The target is a 4'-phosphopantetheinyl transferase domain-containing protein from Chitinophaga.

Target sequence: MPLIGNDIIDLRTAAVESNWRRPNYLSKIFTPEEQSLIKDDKTVWWLWSAKESVYKIINRATLQRRYAPLSITWFSENIFKYEGEKFFIKSEITDEFIHTIAVANPELFPQLEVCKDPTIKYYKDENGMPMIDNQPVSISHHGRYWAMVKQKIFKAILPV

Starting minibinder sequence: MKPEEYKLTPEQRAEVEARYKAALASDDYGRAIINLAFRIMDLTGVDFTDEEAGDLLRREGLDQ

Co-folded model of the target and the binder:
Amino acid sequence: MPLIGNDIIDLRTAAVESNWRRPNYLSKIFTPEEQSLIKDDKTVWWLWSAKESVYKIINRATLQRRYAPLSITWFSENIFKYEGEKFFIKSEITDEFIHTIAVANPELFPQLEVCKDPTIKYYKDENGMPMIDNQPVSISHHGRYWAMVKQKIFKAILPV
Amino acid sequence: MKPEEYKLTPEQRAEVEARYKAALASDDYGRAIINLAFRIMDLTGVDFTDEEAGDLLRREGLDQ
């Protein structure tokens, strides 16, 4: 089953909701190596968005609902690790938002599409996980922004 | 860490319960639960590790 995670961060909302410079904020969420990467607000929220995106994959697979950001660690470039497994991210970064998408298999990226229309109909399965047409989708909402990531539907058109 | 050292008042517990229920309904659980953990630290005056904050939520019946 293809598993997808995403996280969209409104940078204006993040700036007023979260004081990442408060004592012990960074140390509770980021490893010392990750902290060494942080030069500005965008890096904080990029790292955050990657961990939340990967968490959504892990949670859908395990149903444990335990967010442990120190266990989802930056490995290199756009690769994060959890319990020895690699997860791959792609991000859209602007001055207003960061939208990160995570997958367990990078071959999935060309099969994904992003929907920014919050009126799109979806349902939740018995575990509260969002779905369209029996396929998992990933949803994130923060401040002014809403985003869904789903796998494109491929249908073979058979000659009749 | 001793349970009575960070016991929530009834009003604080009601706030924490409401925010935890909102976190469970959120599409962005990680953001919601970390913000709640920092709120609990502000309310109790105790600087929890992430493991200790999780233990508090579980012990109060708020994380599960």

All structures and effects on binding described here are computed, and none has been tested by experiment.

## Mutant 1: Gly30Asn

The predicted affinity of the Gly30Asn mutant comes out far behind that of the starting design. Gly30, in the binder's second helix, hydrogen bonds through its backbone to target Glu52. Asparagine loses that bond and lies against target Tyr55, while binder Leu24 and Tyr29 stop resting against target Arg65 and Tyr67, respectively. The likely reason is that the helix approaches too closely here to leave room for this side chain. Gly30 stays.

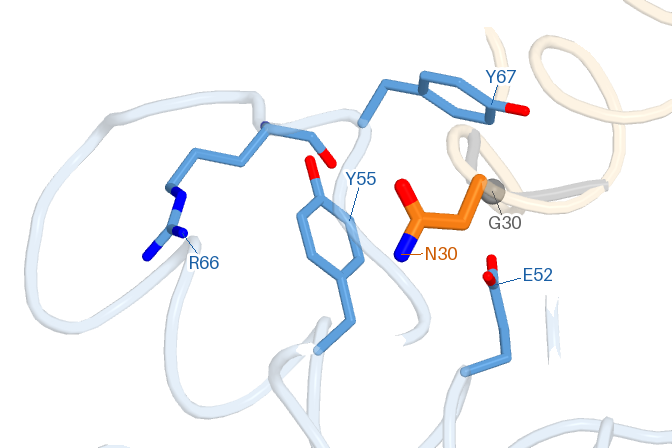
Gly30Asn, with the old residue in gray, the new side chain in orange, and target Glu52, Tyr55, Arg66 and Tyr67 in blue. Throughout, dashed lines are the polar contacts of just the one model drawn; the discussion ignores those that don't recur across predictions.

## Mutant 2: Ile34Val

The modeled interaction between the target and the Ile34Val mutant is essentially unaffected. Ile34, a turn further along the second helix, sits against target Trp48 and Tyr67. Valine is one carbon smaller but still branched and hydrophobic, and it reaches both rings. The starting design is retained.

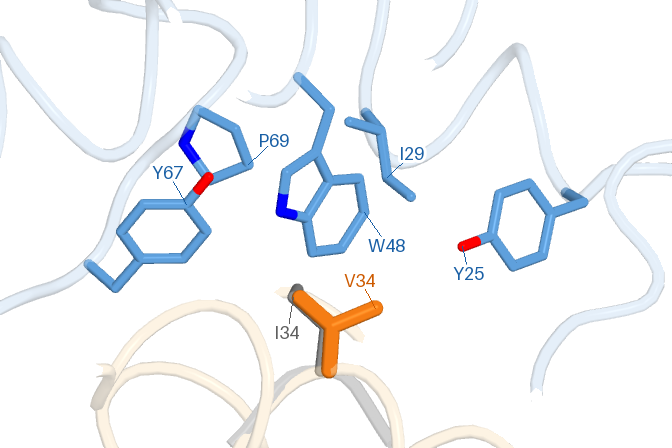
Ile34Val among target Tyr25, Ile29, Trp48, Tyr67 and Pro69.

## Mutant 3: Phe38Ile/Asp50Asn/Arg58Lys

The predicted effect of Phe38Ile/Asp50Asn/Arg58Lys on binding is favorable. In the binder's second helix, Ile38 keeps phenylalanine's contacts with target Tyr25 and Lys28 but gives up Arg22. In the third helix, Asp50 only grazes the target, whereas Asn50, whose amide can donate a hydrogen bond, bonds to the backbone of target Lys28. Neither residue at position 58 makes a lasting contact.

Elsewhere, binder Ile34 gains contact with target Ile29 and Pro69, while binder Leu24 loses its bond to target Arg65. The credit cannot be divided among the changes, and all three pass into the best design so far.

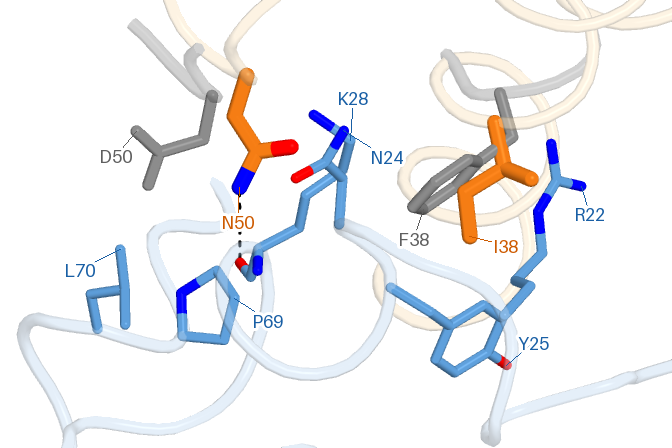
Phe38Ile and Asp50Asn with target Arg22, Tyr25, Lys28 and Pro69.

## Mutant 4: Ile38Phe/Asn50Ile

Ile38Phe/Asn50Ile is worth a look, because it is predicted to improve binding. The restored Phe38 touches target Tyr25 and Lys28, as isoleucine does. Ile50 trades asparagine's hydrogen bond for nonpolar contact with target Lys28 and Pro69, and its binder neighbor Glu51 now meets target Ala68.

A proline ring and the carbon stem of a lysine offer a hydrophobic surface that plausibly suits isoleucine, although the return of Phe38 may also contribute. This mutant becomes the best design so far, differing from the start by Ile50 and Lys58.

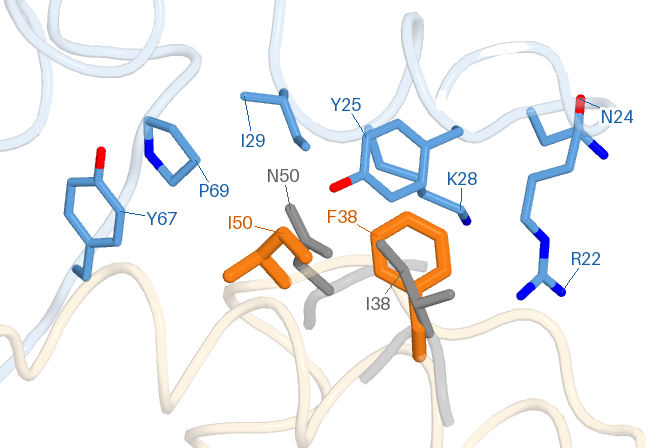
Ile38Phe and Asn50Ile with target Tyr25, Lys28, Ile29 and Pro69.

## Mutant 5: Leu24Glu

Computed affinity following Leu24Glu turns out about unchanged. Leu24, in the binder's first helix, leans on target Arg65. With glutamate, a hydrogen bond from the binder backbone replaces that contact, but the new negative charge forms no salt bridge with the arginine. Leucine's contact appears replaceable, though the change is not carried forward.

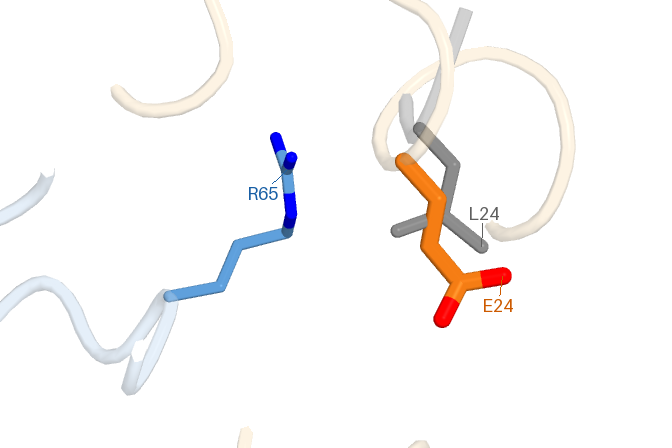
Leu24Glu beside target Arg65.

## Mutant 6: Arg31Trp

The binder bearing Arg31Trp is predicted to engage the target less tightly than the best design so far does. Arg31, in the second helix, forms a salt bridge with target Asp7 and lies along Trp48 and His142. Tryptophan keeps those ring contacts and adds target Ile9, Ala14 and Trp45, but it cannot form the salt bridge. The charge pair seems to be worth more than the wider hydrophobic contact, and Arg31 stays.

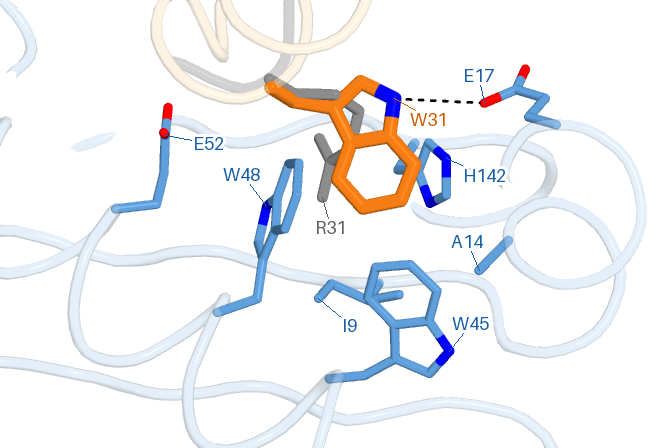
Arg31Trp with target Ile9, Ala14, Trp45, Trp48 and His142.

## Mutant 7: Phe48Val

Set against the best design so far, the Phe48Val mutant comes out about even in predicted affinity. Binder Phe48, in the loop between the second and third helices, bonds to target Lys28 through its backbone, which valine also does. Other contacts rearrange: binder Arg31 loses its salt bridge with target Asp7, while binder Asp27 gains one with target Lys124, and binder Tyr29 and Ile33 reach target Tyr67. The gains and losses may cancel. Phe48 is retained.

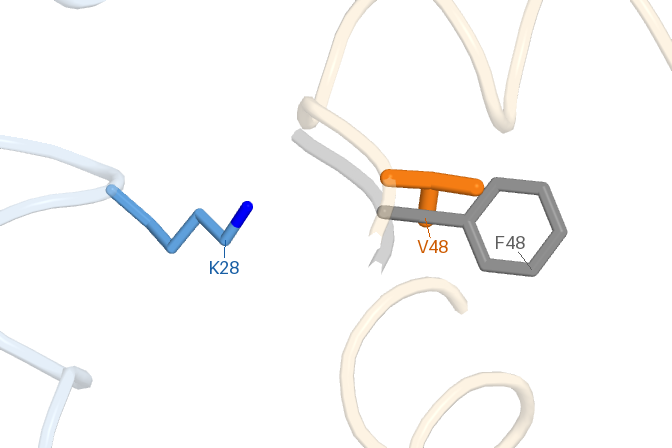
Phe48Val beside target Lys28.

## Mutant 8: Asp28Lys/Phe38Gln/Lys58Arg

The modeled interaction between the target and the Asp28Lys/Phe38Gln/Lys58Arg mutant suffers. Asp28, in the loop before the binder's second helix, sits near the like charges of target Asp7 and Glu52, yet it forms a salt bridge with target Lys56 and hydrogen bonds to Ser140 and the His141 backbone. Lysine abandons this network to pair with target Asp7 and bond to the Ile8 backbone, and binder Arg31 loses its own bridge to Asp7.

Binder Gln38 keeps target Tyr25 but loses Lys28, and binder Arg58 adds a bond to the backbone of target Arg65. The broken polar network is a plausible cause, but the changes are not tested separately. None is kept.

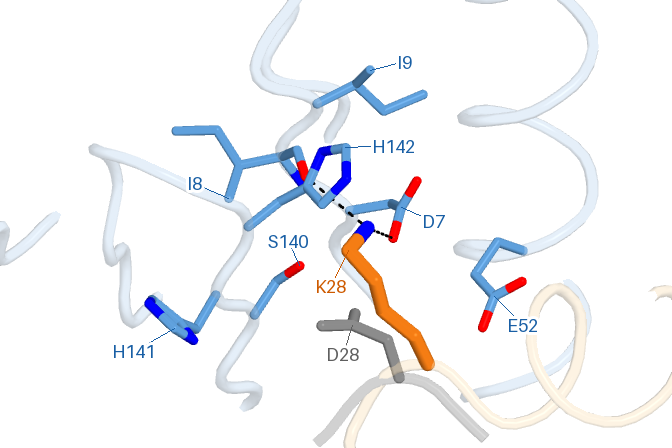
Asp28Lys with target Asp7, Ile8, Glu52, Ser140, His141 and His142.

## Mutant 9: Ile50Trp

The computed effect of Ile50Trp on binding is detrimental. Like isoleucine, tryptophan reaches from the third helix to target Lys28 and Pro69, and it adds a hydrogen bond to the Lys28 backbone. Next door, binder Glu51 loses touch with target Ala68. The large ring may fit awkwardly, but the contacts do not clearly explain the decline. Ile50 stays.

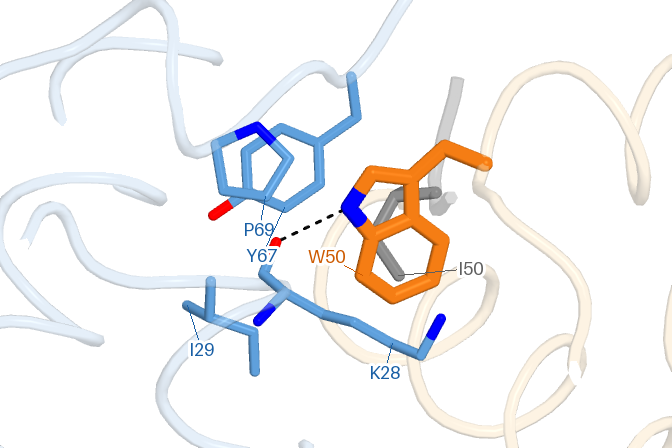
Ile50Trp with target Lys28, Ile29, Tyr67 and Pro69.

## Mutant 10: Gly54Gln

Gly54Gln deserves attention, because it strengthens predicted binding. Gly54, in the binder's third helix, has no stable contact with the target. Glutamine is long enough to cross the gap and hydrogen bond to the backbone of target Tyr67, and binder Ile33 settles against the same tyrosine. The gain belongs to this single change, probably because it ties the helix more firmly to that target loop. Gln54 joins the best design so far.

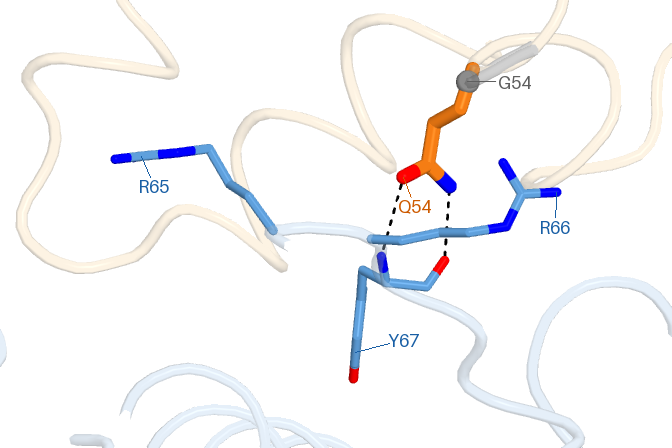
Gly54Gln with target Arg65, Arg66 and Tyr67.

## Mutant 11: Ile50Asn/Asp55Glu

Predicted affinity following Ile50Asn/Asp55Glu turns out lower. Both changes lie in the third helix. Asn50 regains its bond to the backbone of target Lys28 but gives up isoleucine's nonpolar contact with Lys28 and Pro69. Binder Asp55 forms a salt bridge with target Arg66, which the longer glutamate fails to hold despite having the same charge. Either loss could be responsible, and both changes are dropped.

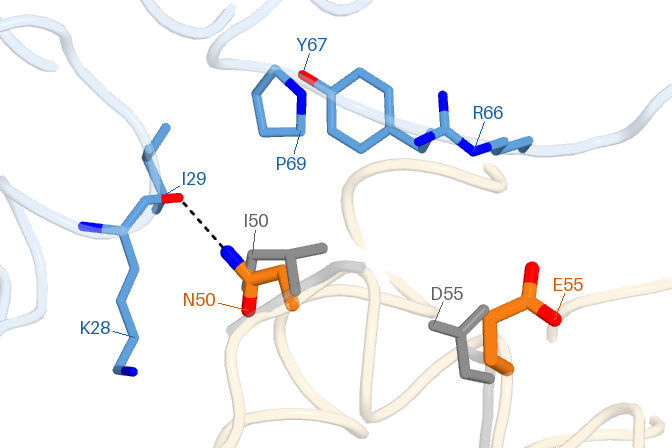
Ile50Asn and Asp55Glu with target Lys28, Arg66, Tyr67 and Pro69.

## Mutant 12: Leu24Trp/Phe38Gly/Asp47Gln

The binder bearing Leu24Trp/Phe38Gly/Asp47Gln is expected to hold the target less tightly than the best design so far does. Trp24 keeps contact with target Arg65 and adds a backbone hydrogen bond to it. Gly38 removes the ring that covers target Tyr25 and Lys28, and glycine also tends to destabilize a helix. In the following binder loop, Gln47 reduces the salt bridge with target Lys28 to a hydrogen bond. The reduced contact around that lysine is a likely cause, though no one change can be singled out. The mutant is set aside.

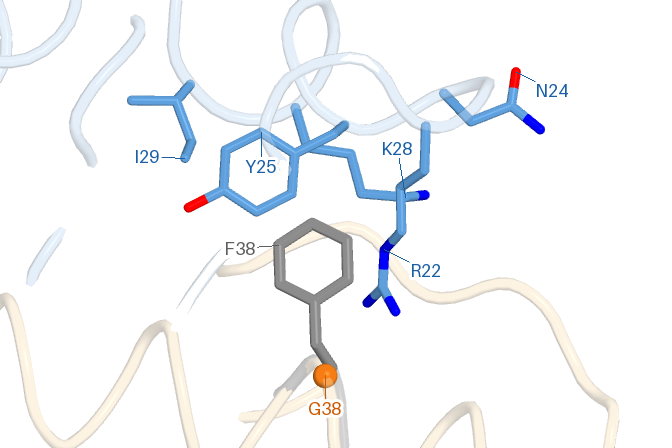
Phe38Gly with target Arg22, Asn24, Tyr25, Lys28 and Ile29.

## Mutant 13: Ile34Val in a new background

The computed affinity of the Ile34Val mutant, now made alongside Ile50, Gln54 and Lys58, comes out roughly level with the best design so far. Valine preserves isoleucine's contacts with target Ile29, Trp48 and Tyr67. As in mutant 2, this hydrophobic patch seems indifferent to the missing carbon. Ile34 remains.

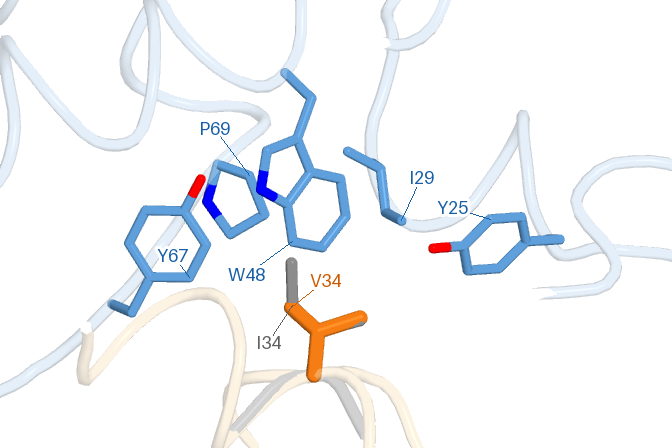
Ile34Val with target Ile29, Trp48 and Tyr67.

## Mutant 14: Gly30Arg/Arg31Asn

The predicted interaction between the target and the Gly30Arg/Arg31Asn mutant suffers greatly. Arg30 forms a salt bridge with target Glu52, but the backbone bonds from binder positions 30 and 31 to that glutamate disappear. Asn31 only brushes the target, losing arginine's bridge to Asp7 and its close fit against Trp48 and His142.

The whole binder shifts, and its Asp27 leaves target Lys56 and Ile139. Together with mutant 1, this suggests crowding at position 30, probably compounded by the loss of Arg31. Neither change is kept.

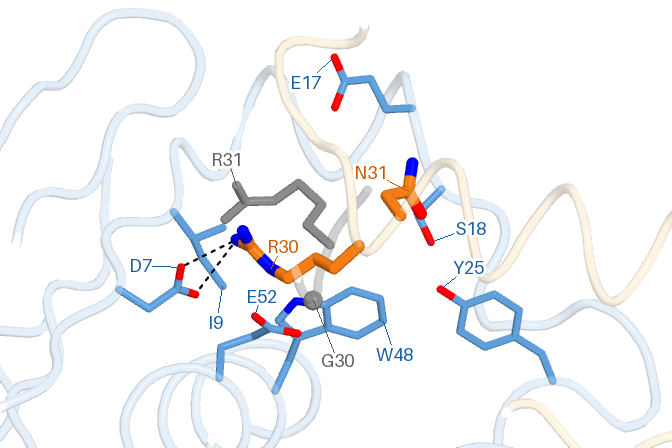
Gly30Arg and Arg31Asn with target Asp7, Glu17, Tyr25, Trp48 and Glu52.

## Mutant 15: Glu5Asp/Ile34Thr/Ile50Val

The modeled effect of Glu5Asp/Ile34Thr/Ile50Val on binding is about neutral. Position 5, in a binder loop, makes no persistent contact with either side chain. Thr34 keeps target Ile29 and Trp48 but loses Tyr67, and Val50 keeps target Pro69 but loses Lys28. Both retain isoleucine's branched shape, and new contacts from binder Tyr29 to target Glu52 and Tyr67 may offset their shorter reach. The best design so far stands.

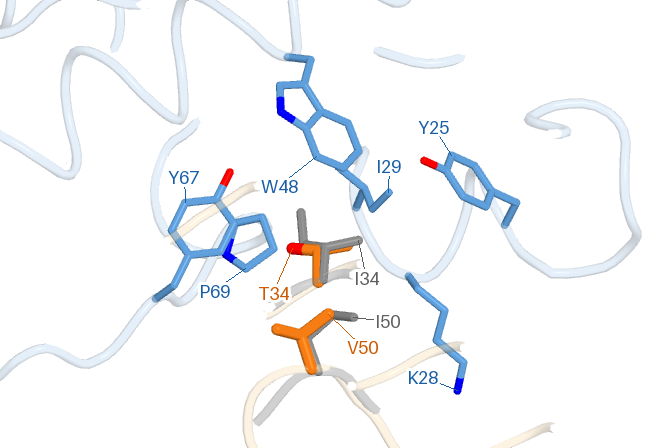
Ile34Thr and Ile50Val with target Lys28, Ile29, Trp48, Tyr67 and Pro69.

## Mutant 16: Leu24Ile/Asp27Asn/Phe48Gly

Leu24Ile/Asp27Asn/Phe48Gly is worth a look, because it is predicted to impair binding. Ile24 still touches target Arg65. In the binder's loops, Asn27 keeps target Lys56 and Ile139 and adds a hydrogen bond to Tyr122, while Gly48 keeps the backbone bond to target Lys28. These contacts do not explain the result. Binder Ile50 does lose target Pro69, perhaps because glycine loosens the preceding loop, but that change is not isolated. The mutant is not carried forward.

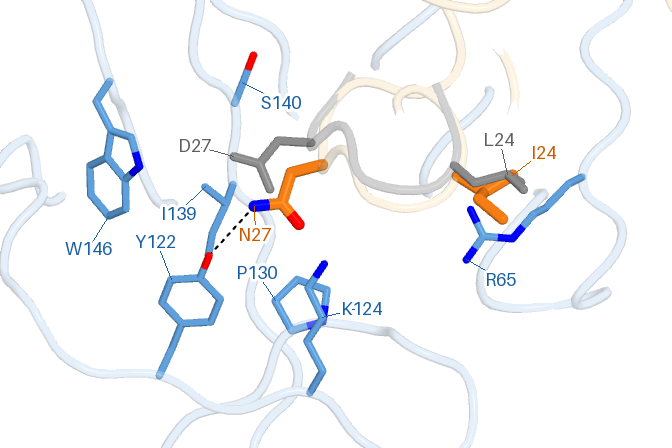
Leu24Ile and Asp27Asn with target Arg65, Tyr122, Lys124 and Ile139.

## What this target wants from a binder

The best design overall is mutant 10, which differs from the start by Asp50Ile/Gly54Gln/Arg58Lys. It is predicted to bind far better than the starting design, and its interface is modeled with confidence.

Final sequence: MKPEEYKLTPEQRAEVEARYKAALASDDYGRAIINLAFRIMDLTGVDFTIEEAQDLLKREGLDQ

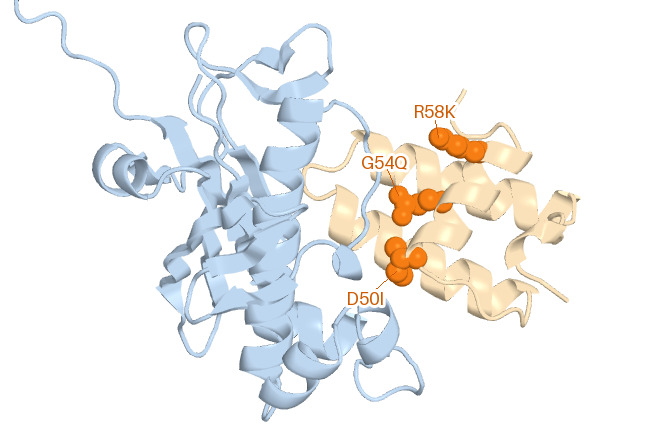
The final complex, with the target in pale blue, the binder in pale orange, and binder Ile50, Gln54 and Lys58 as orange spheres.

The predictions favor a close, polar fit where the binder's second helix begins: glycine at 30 against target Glu52, arginine at 31 paired with target Asp7, and probably aspartate at 28 for target Lys56, Ser140 and His141. Further along, they favor a branched side chain at 34, with isoleucine and valine serving alike against target Trp48 and Tyr67. Combined changes suggest a substantial hydrophobic residue at 38 for target Tyr25 and Lys28, with binder Asp47 meeting that lysine's charge.

On the third helix, the predictions favor a compact hydrophobic residue at 50 against target Pro69, glutamine at 54 to reach the backbone of target Tyr67, and possibly aspartate at 55 for target Arg66. Binder positions 24 and 48 tolerate glutamate and valine, respectively.

The predictions argue most strongly against adding bulk at position 30. They also disfavor tryptophan at 31 or 50, even though it adds contacts, and, less certainly, glycine at 38 or 48.